The target was an endonuclease/exonuclease/phosphatase domain-containing protein from Stappia.

Target sequence: MPRGLDFITVGFWNIEKHYKITADKSVPFGYQMSASTYFVVEQIVNWYRTYHVDVIVLAEVVDGSGAGDRFMHYLATRLNAVGYPAPAFRSGFRWSPTRSGTKSVCNFGFLWNTEVPGLQGLGERVSWYWEKDHTRPALILPTGVATIGAIHAKASRGNRKDGKQPPYNQAMKEISEAALHIGRQNRPGLLIGDMNVPFDSVPFDWKRTMAQYGWGQVPPNVAPTHVTRGLDEFKRYEGRHASVLDYAWRNPGIAQCLPENPHPGYQSWDYVDHAPIMYHVATTANELPIVILEEKKNEGQGRPVPA

Starting minibinder sequence: MDYRSPDAVLFFNFLVAAAFLVDENPDEIDEVREEVLEAFREAFEGSPEGEEYLARLLEEFELYRRYYGRRR

Co-folded model of the target and the binder:
């Protein structure tokens, strides 16, 4: 069934600022890629092969002397060479416009497949949304299917036990204002990213504010999405060392929002302290586009498809 | 694959070189391949994983030939 403007698959990964392709005159061809960079590249290639992801946003893309642009370019080249069916990915990289955006933690890289209806010319329409008091501007990707707001919110506090700590006010304020910004466009909207507010710990007043705006949380199909580095692999999942920080919010224009589990497995924690997330997004209640996509991914595997 | 082994890290340099040199020289993919393979054979002489890496590198060049041939 040919795709229309009613379905898109979106992936997000906070790749923890250590991933780059650097200029290095001491090697035969002048560029070097780390093991962690190669790992991330191969996982993203597998996203396309497995789930046919259409749009990918990466947070914490490191840039120094063009390293971030080289990394995003390599990703697009690799996807285009090895992807099936043949995609036509383009890449982009954006420095955040705030003072904190001079740090790699505030940058985004992104990829979009121009073979997909509604994605042509996307890179020219990407913009930032922020207000004067925002620390982490949202990246706005207005596709023909839905407007995507990519979020990498600032961690506003450490782990606290007593429940009387201040809520996640700044992060939720910025997230909610991004939601309103997209909502004013009267279009289907998805916020996706590292919210830095645990999925189950969004304060009630903020859940109510988001609901009043028409936005609801969508859990990822992976948990945790973040672990503390430097602990042995079994302690990583204990209590405050593990949380679900990466997920989505959707507005009423998105009728179906189905999470996938793109996480490569436990060994990925040796390379990246966040798990990737991915959602299939449909603007219609019609099940056919999503069911057909699930059946394509499961060809030869016998994986059940929900009715 | 142990992505952290010194041989794997060196191999990743050849993967990125293949991608960038082909992208800069899309009409000369076979020439780029031979230049990269010459350096590869010297770098991986005696490596236990060298044959696996070689097969992977040759596959990469074939995929790039197909991709850039389609754009023409």
């Amino acid at each position: 069934m040919p795709r229309g403007l009613d379905f898109i698959t979106v992936g997000f990964w906070n790749i923890e600022k250590h991933y780059k392709i650097t200029a290095d005159k001491s090697v035969p061809f002048g560029y070097q890629m780390s093991a962690s960079t190669y790992f991330v590249v191969e996982q993203i290639v597998n996203w396309y092969r497995t789930y046919h992801v259409d749009v990918i946003v990466l947070a914490e893309v490191v840039d120094g002397s063009g390293a971030g642009d080289r990394f995003m370019h390599y990703l697009a080249t690799r996807l285009n060479a090895v992807g099936y069916p043949a995609p036509a990915f383009r890449s982009g990289f954006r420095w955040s416009p705030t003072r904190s955006g001079t740090k790699s933690v505030c940058n985004f890289g992104f990829l979009w497949n121009t073979e997909v209806p509604g994605l042509q010319g996307l890179g020219e329409r990407v913009s930032w949304y922020w207000e004067k008091d925002h620390t982490r501007p949202a990246l706005i990707l207005p596709t023909g299917v839905a407007t995507i707001g990519a979020i990498h919110a600032k961690a506003s506090r450490g782990n606290r036990k007593d429940g009387k700590q201040p809520p996640y006010n700044q992060a939720m304020k910025e997230i909610s204002e991004a939601a309103l910004h997209i909502g004013r466009q009267n279009r289907p909207g998805l916020l996706i990213g590292d919210m830095n507010v645990p999925f189950d710990s969004v304060p009630f007043d903020w859940k109510r504010t988001m609901a009043q705006y028409g936005w609801g949380q969508v859990p990822p199909n992976v948990a945790p999405t973040h672990v503390t580095r430097g602990l042995d692999e079994f302690k990583r999942y204990e209590g405050r060392h593990a949380s679900v920080l990466d997920y989505a919010w959707r507005n009423p224009g998105i009728a179906q929002c189905l999470p996938e589990n793109p996480h490569p497995g436990y060994q990925s924690w040796d390379y990246v302290d966040h798990a990737p997330i991915m959602y299939h997004v449909a603007t219609t209640a019609n099940e056919l586009p999503i069911v057909i996509l699930e059946e394509k991914k499961n060809e030869g595997q016998g994986r059940p498809v929900p009715a | 694959m142990d992505y952290r082994s010194p041989d794997a890290v060196l191999f990743f340099n050849f993967l990125v070189a293949a991608a960038f040199l082909v992208d800069e020289n899309p009409d000369e993919i076979d020439e780029v391949r031979e230049e990269v393979l010459e350096a590869f054979r010297e770098a991986f002489e005696g490596s236990p994983e060298g044959e696996e890496y070689l097969a992977r590198l040759l596959e990469e060049f074939e995929l790039y030939r197909r991709y850039y041939g389609r754009r023409r």

All structures and binding effects described here were computed, and none was measured experimentally.

## Candidate 1: V16N and E60D

Together, the binder substitutions V16N and E60D were predicted to be deleterious. In the starting design, which served as the first template, V16 on helix 1 lay against the target's I21 and M33, and E60 on helix 3 formed a salt bridge with target R78. The candidate could not be placed reliably. Either a polar amide in a hydrophobic patch or an acid with shorter reach may have been responsible.

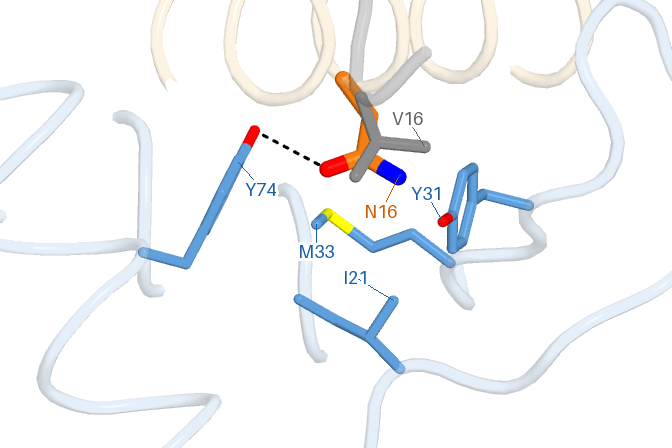
V16N is shown with target I21, Y31, M33 and Y74, with the old side chain in gray, the new one in orange and target residues in blue. Each close-up shows one of several predicted models, with close polar atoms joined by dashes; the text counts only contacts that most of the models share.

## Candidate 2: A39E

A39E was predicted to be beneficial and entered the template. This helix 2 position touched F29, in a target loop, both before and after. No salt bridge appeared, so the glutamate's methylene groups may simply have offered the ring more surface than alanine had.

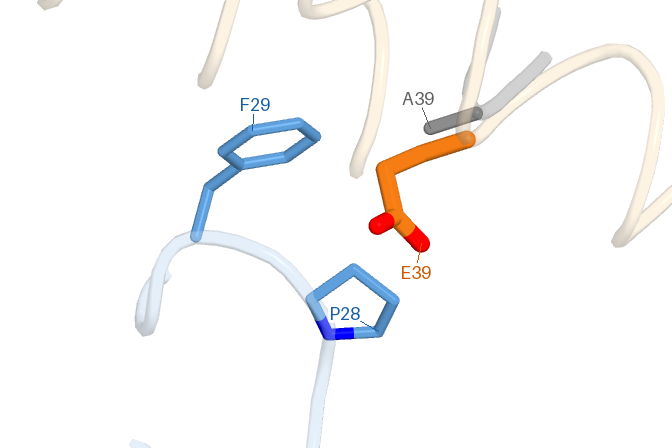
A39E is shown beside target P28 and F29.

## Candidate 3: F20V and R70Q

The pairing of F20V with R70Q scored far below the template and yielded no dependable binding geometry. F20, on helix 1, had nestled among the target's I21, Y31, R70, H73 and Y74, whereas the binder's own R70 had only grazed target N80 and A86. Valine could hardly fill the space of an aromatic ring, making F20V the likelier cause, though it was not tested alone.

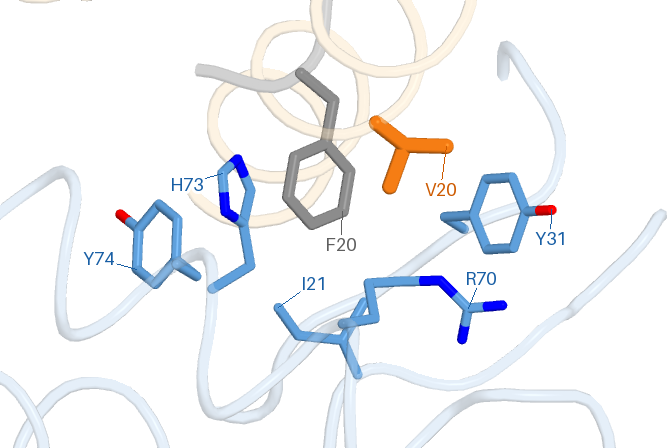
F20V is shown among target I21, Y31, R70, H73 and Y74.

## Candidate 4: L15H and A19S

With L15H and A19S, the binder was predicted to bind more weakly. These helix 1 residues had rested against the target's Y38 and Y74, respectively, and the new arrangement was uncertain. Both substitutions brought polar groups to nonpolar contacts, where they may have shed water without finding hydrogen-bond partners.

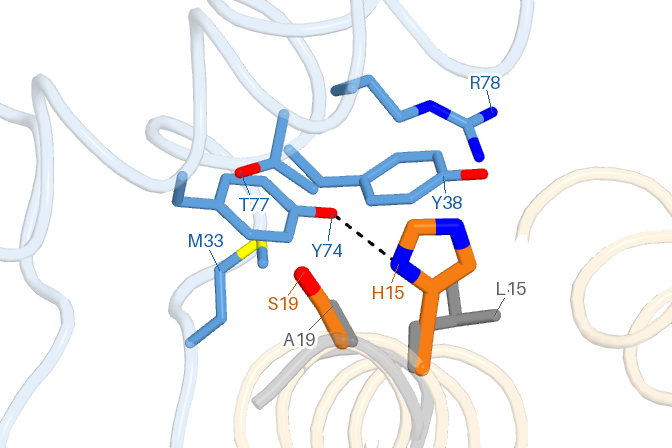
L15H and A19S are shown with target M33, Y38, Y74, T77 and R78.

## Candidate 5: Y3H and R70F

Y3H combined with R70F was expected to hurt. Y3, in the binder's N-terminal loop, had lain against the target's aromatic Y38, F39 and Y271, while binder R70 sat at the rim of the interface. Histidine's smaller, more polar ring may have suited that cluster less well, but without a trustworthy model of the complex, an effect of R70F remained possible.

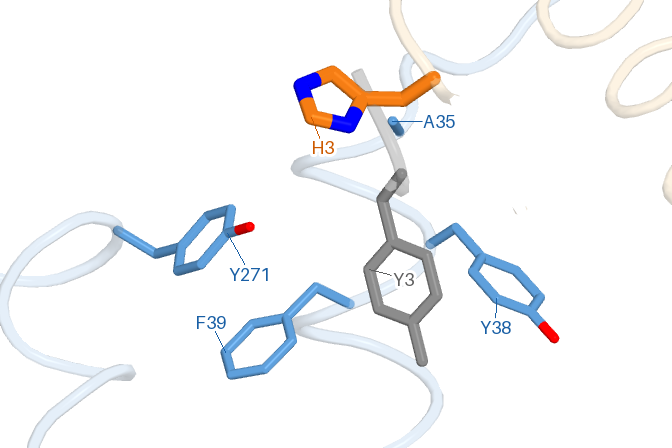
Y3H is shown near target A35, Y38, F39 and Y271.

## Candidate 6: Y3F and E35A

The candidate carrying Y3F and E35A scored below the template, and its position on the target was unresolved. Y3F kept the ring that had met target Y38, F39 and Y271 but removed its hydroxyl. E35A shortened a helix 2 side chain that had touched target F29. Either loss could have mattered.

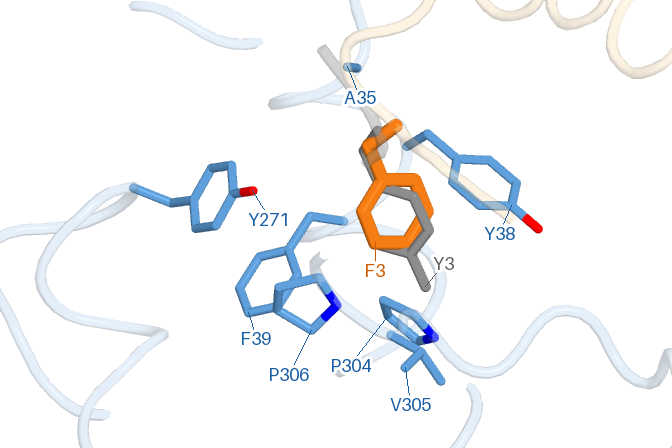
Y3F is shown with nearby target residues, including Y38, F39 and Y271.

## Candidate 7: Y3W

On its own, Y3W was predicted to be damaging. Tryptophan still met the target's Y38 and F39 but touched A307 in place of Y271. Binder R4 lost a hydrogen bond to the backbone of target D270, and binder N13 shifted from target Q32 and the M33 backbone to V27 and the Y31 backbone. The larger ring apparently disturbed the seating of its neighbors.

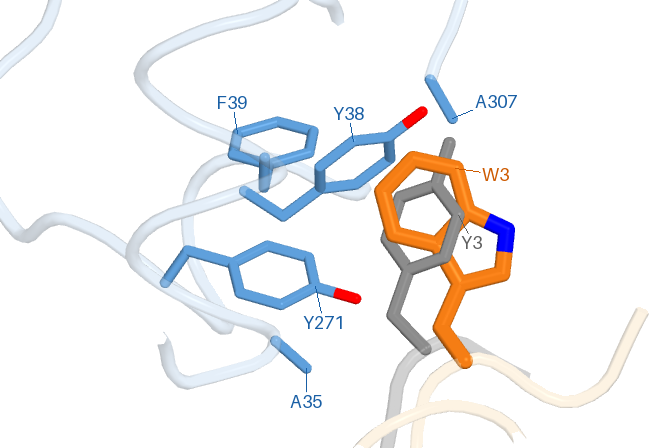
Y3W is shown with target A35, Y38, F39, Y271 and A307.

## Candidate 8: D23E and E28N

D23E and E28N were jointly predicted to be advantageous, and both were retained. On helix 1, D23 had hydrogen-bonded to target H73. Glutamate preserved that bond and also lay against the histidine, plausibly thanks to its extra methylene. Binder loop position 28 had no lasting target contact in either form, although an indirect contribution could not be excluded.

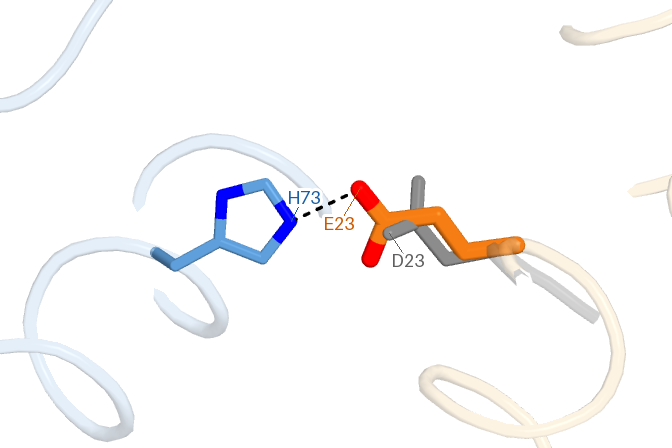
D23E is shown beside target H73.

## Candidate 9: R4G, F11L and G69A

A candidate with R4G, F11L and G69A scored above the template and replaced it. R4, salt-bridged to target D270 in the starting design, by now only brushed target A35 and Y271. Glycine made no persistent contact, and binder Y3 lost touch with target A35. Positions 11 and 69 stayed off the interface. The contacts did not explain the gain, though alanine generally stabilizes a helix better than glycine.

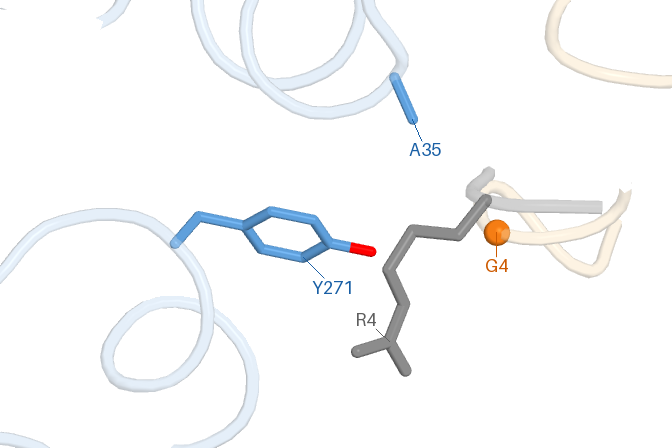
R4G is shown near target A35 and Y271.

## Candidate 10: F14K and R66E

F14K together with R66E was predicted to be strongly deleterious, leaving no well-defined complex. F14 on helix 1 had covered the target's P28 and F29, a nonpolar surface poorly matched to a charged lysine. R66 on helix 3 had scarcely reached target P306. Loss of the ring seemed the more probable cause, but the charge reversal may have added to it.

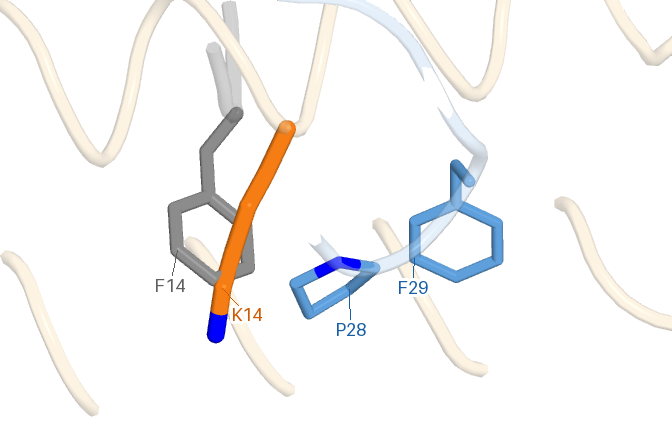
F14K is shown beside target P28 and F29.

## Candidate 11: Y64T

The single substitution Y64T was expected to hurt severely. Y64 had extended from helix 3 to A81 on a target helix, and with threonine the binder had no reliable placement. A short, β-branched side chain probably could not span that gap, and it may also have supported the binder's helical fold less well.

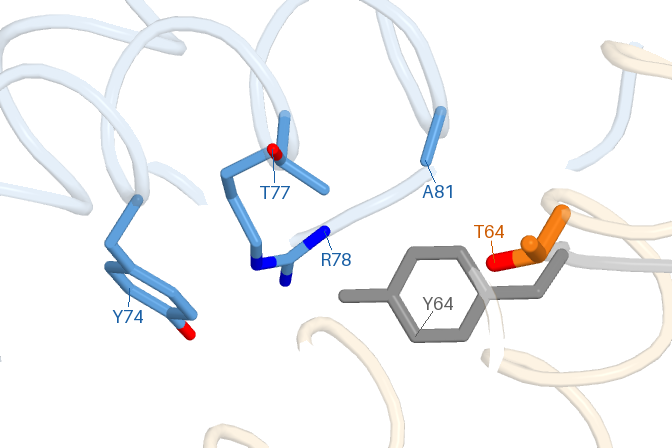
Y64T is shown with target Y74, T77, R78 and A81.

## Candidate 12: A19V and E60L

With A19V and E60L, the binder was predicted to bind much more weakly. A19 had sat against target Y74, and E60 had both lain along target R78 and paired with its charge. Valine may have crowded the first site, while leucine could not form a salt bridge at the second. The modelled complex was too uncertain to distinguish these explanations.

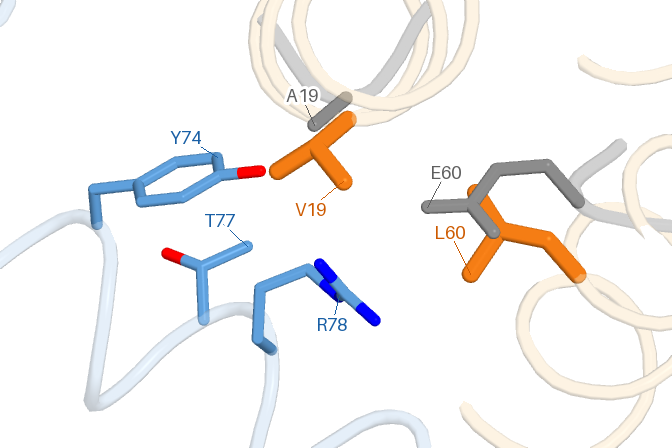
A19V and E60L are shown with target Y74, T77 and R78.

## Candidate 13: Y3F and E23Q

Y3F, this time paired with E23Q, scored far below the template. Y3 had contacted the target's Y38 and F39, but phenylalanine kept only Y38. Q23 retained both the hydrogen bond and the packing with target H73. The visible loss was therefore at position 3, although removing the charge at 23 could have mattered without altering its contacts.

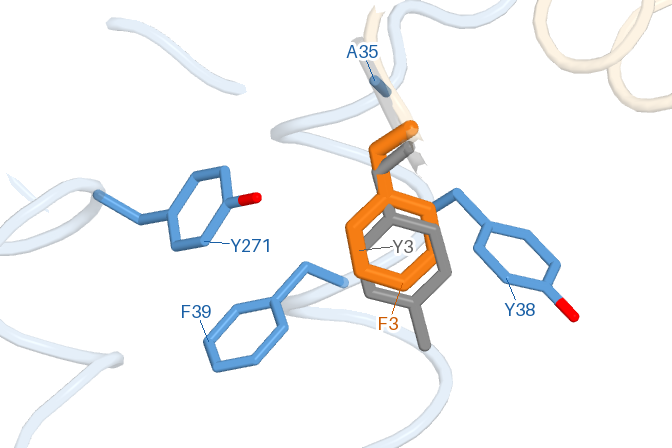
Y3F is shown with target A35, Y38, F39 and Y271.

## Candidate 14: E60F and Y67L

E60F and Y67L, both on helix 3, were together predicted to be highly damaging, and no clear binding mode emerged. Phenylalanine removed the acid that had paired with target R78, and leucine replaced a ring that had rested on target N80 and A81. Every replacement of E60 had now accompanied a setback, suggesting that both its charge and length mattered, but each had come with another substitution.

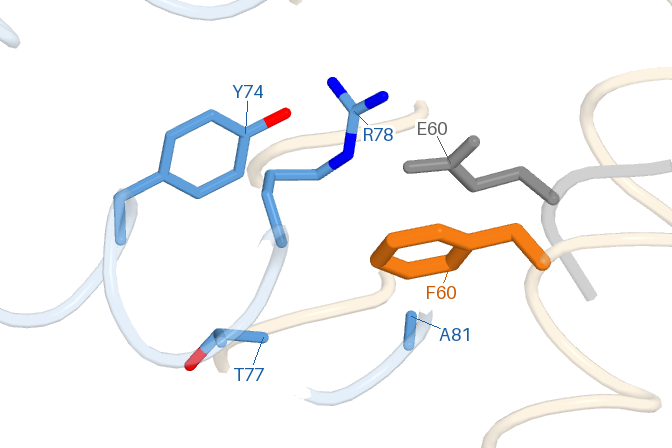
E60F is shown with target Y74, T77, R78 and A81.

## Candidate 15: A19V, L21F and E39L

The combination of A19V, L21F and E39L was predicted to be markedly deleterious. V19 touched target T77 as well as Y74, and F21 and L39 both remained against target F29. However, binder F14 lost target P28, and binder E35 lost F29. Added bulk may have pushed the partners out of register, with no single substitution clearly responsible.

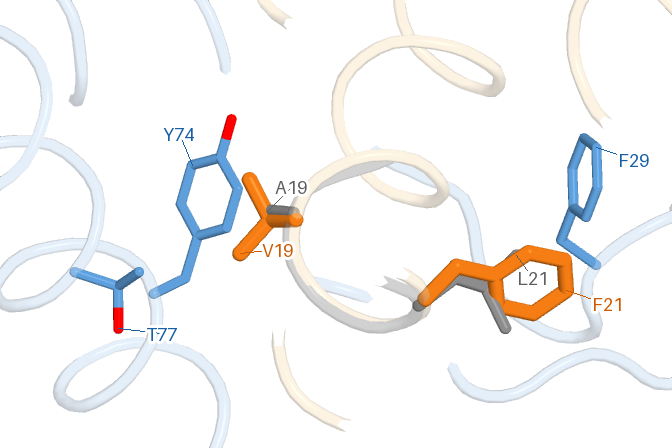
A19V and L21F are shown with target F29, Y74 and T77.

## Candidate 16: E39V and F44L

E39V with F44L was expected to help, and the pair joined the template. Glutamate had contacted target F29, whereas valine reached P28 as well. A compact hydrophobic group may have fitted this loop particularly well. Position 44, also on helix 2, had no regular target contact before or after, but could have acted through the binder's fold.

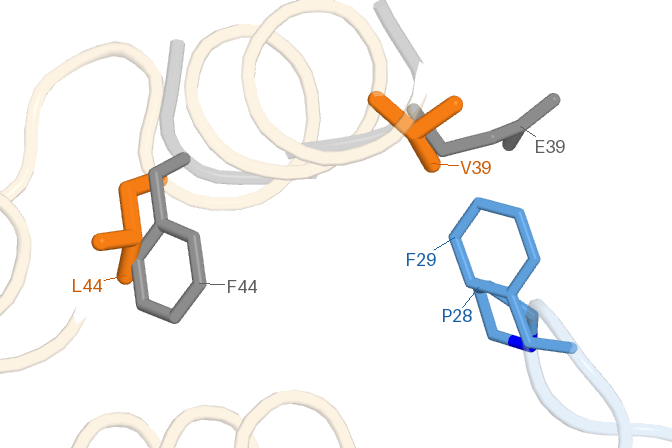
E39V and F44L are shown with target P28 and F29.

## Candidate 17: L37A and L63I

With L37A and L63I, the binder was predicted to bind more tightly, and both were kept. On helix 3, L63 had touched target V82, and isoleucine met A81 too, while binder Y64 lost a contact with target T77. Position 37 on helix 2 remained clear of the target. Isoleucine's branching may have improved the fit, though its effect was not isolated.

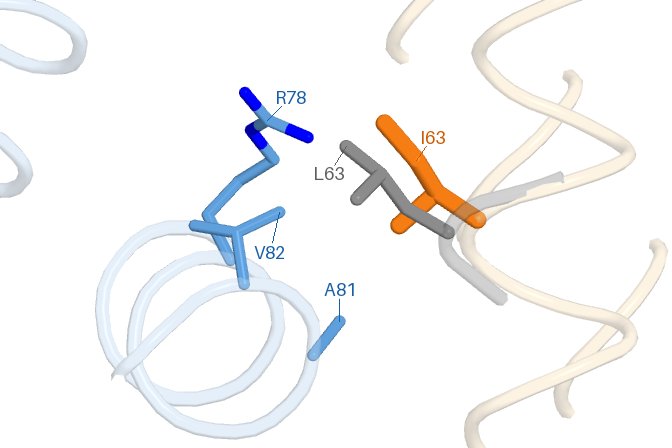
L63I is shown with target R78, A81 and V82.

## The resulting design

Candidate 17 was the best overall, scoring far above the starting design with a confidently predicted interface. Relative to the start, it carried R4G, F11L, D23E, E28N, L37A, A39V, F44L, L63I and G69A.

Final sequence: MDYGSPDAVLLFNFLVAAAFLVEENPDNIDEVREEVAEVFREALEGSPEGEEYLARLLEEFEIYRRYYARRR

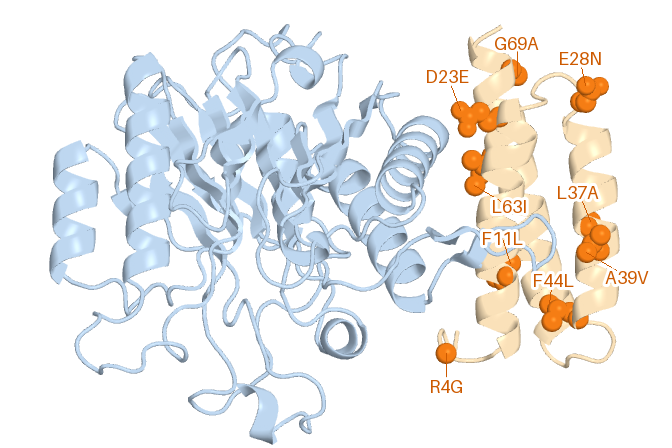
The final complex is shown with the target in pale blue, the binder in pale orange and the side chains that differ from the start as orange spheres.

The predictions favored a largely hydrophobic helix 1, with binder F12, L15 and V16 against the target surface around I21, M33 and Y38, a small A19 against Y74, and an aromatic F20 among Y31, R70 and Y74. The target's P28–F29 loop was best served by nonpolar partners: binder F14, A17, L21, V36 and a compact V39. Tyrosine was preferred at binder position 3, beside target Y38, F39 and Y271, and binder I63, Y64 and Y67 covered the target from N80 to V82.

The favored polar contacts were glutamates at binder positions 23 and 60, facing target H73 and R78, along with hydrogen bonds from binder N13 and R70 to the backbone of target M33 and N80, respectively.

The clearest things to avoid, each predicted to hurt on its own, were tryptophan at binder position 3 and threonine at 64. Evidence from combined substitutions also argued against polar groups at 14, 15, 16 and 19, a smaller residue at 20, replacement of E60, and simultaneous added bulk at 19 and around target F29.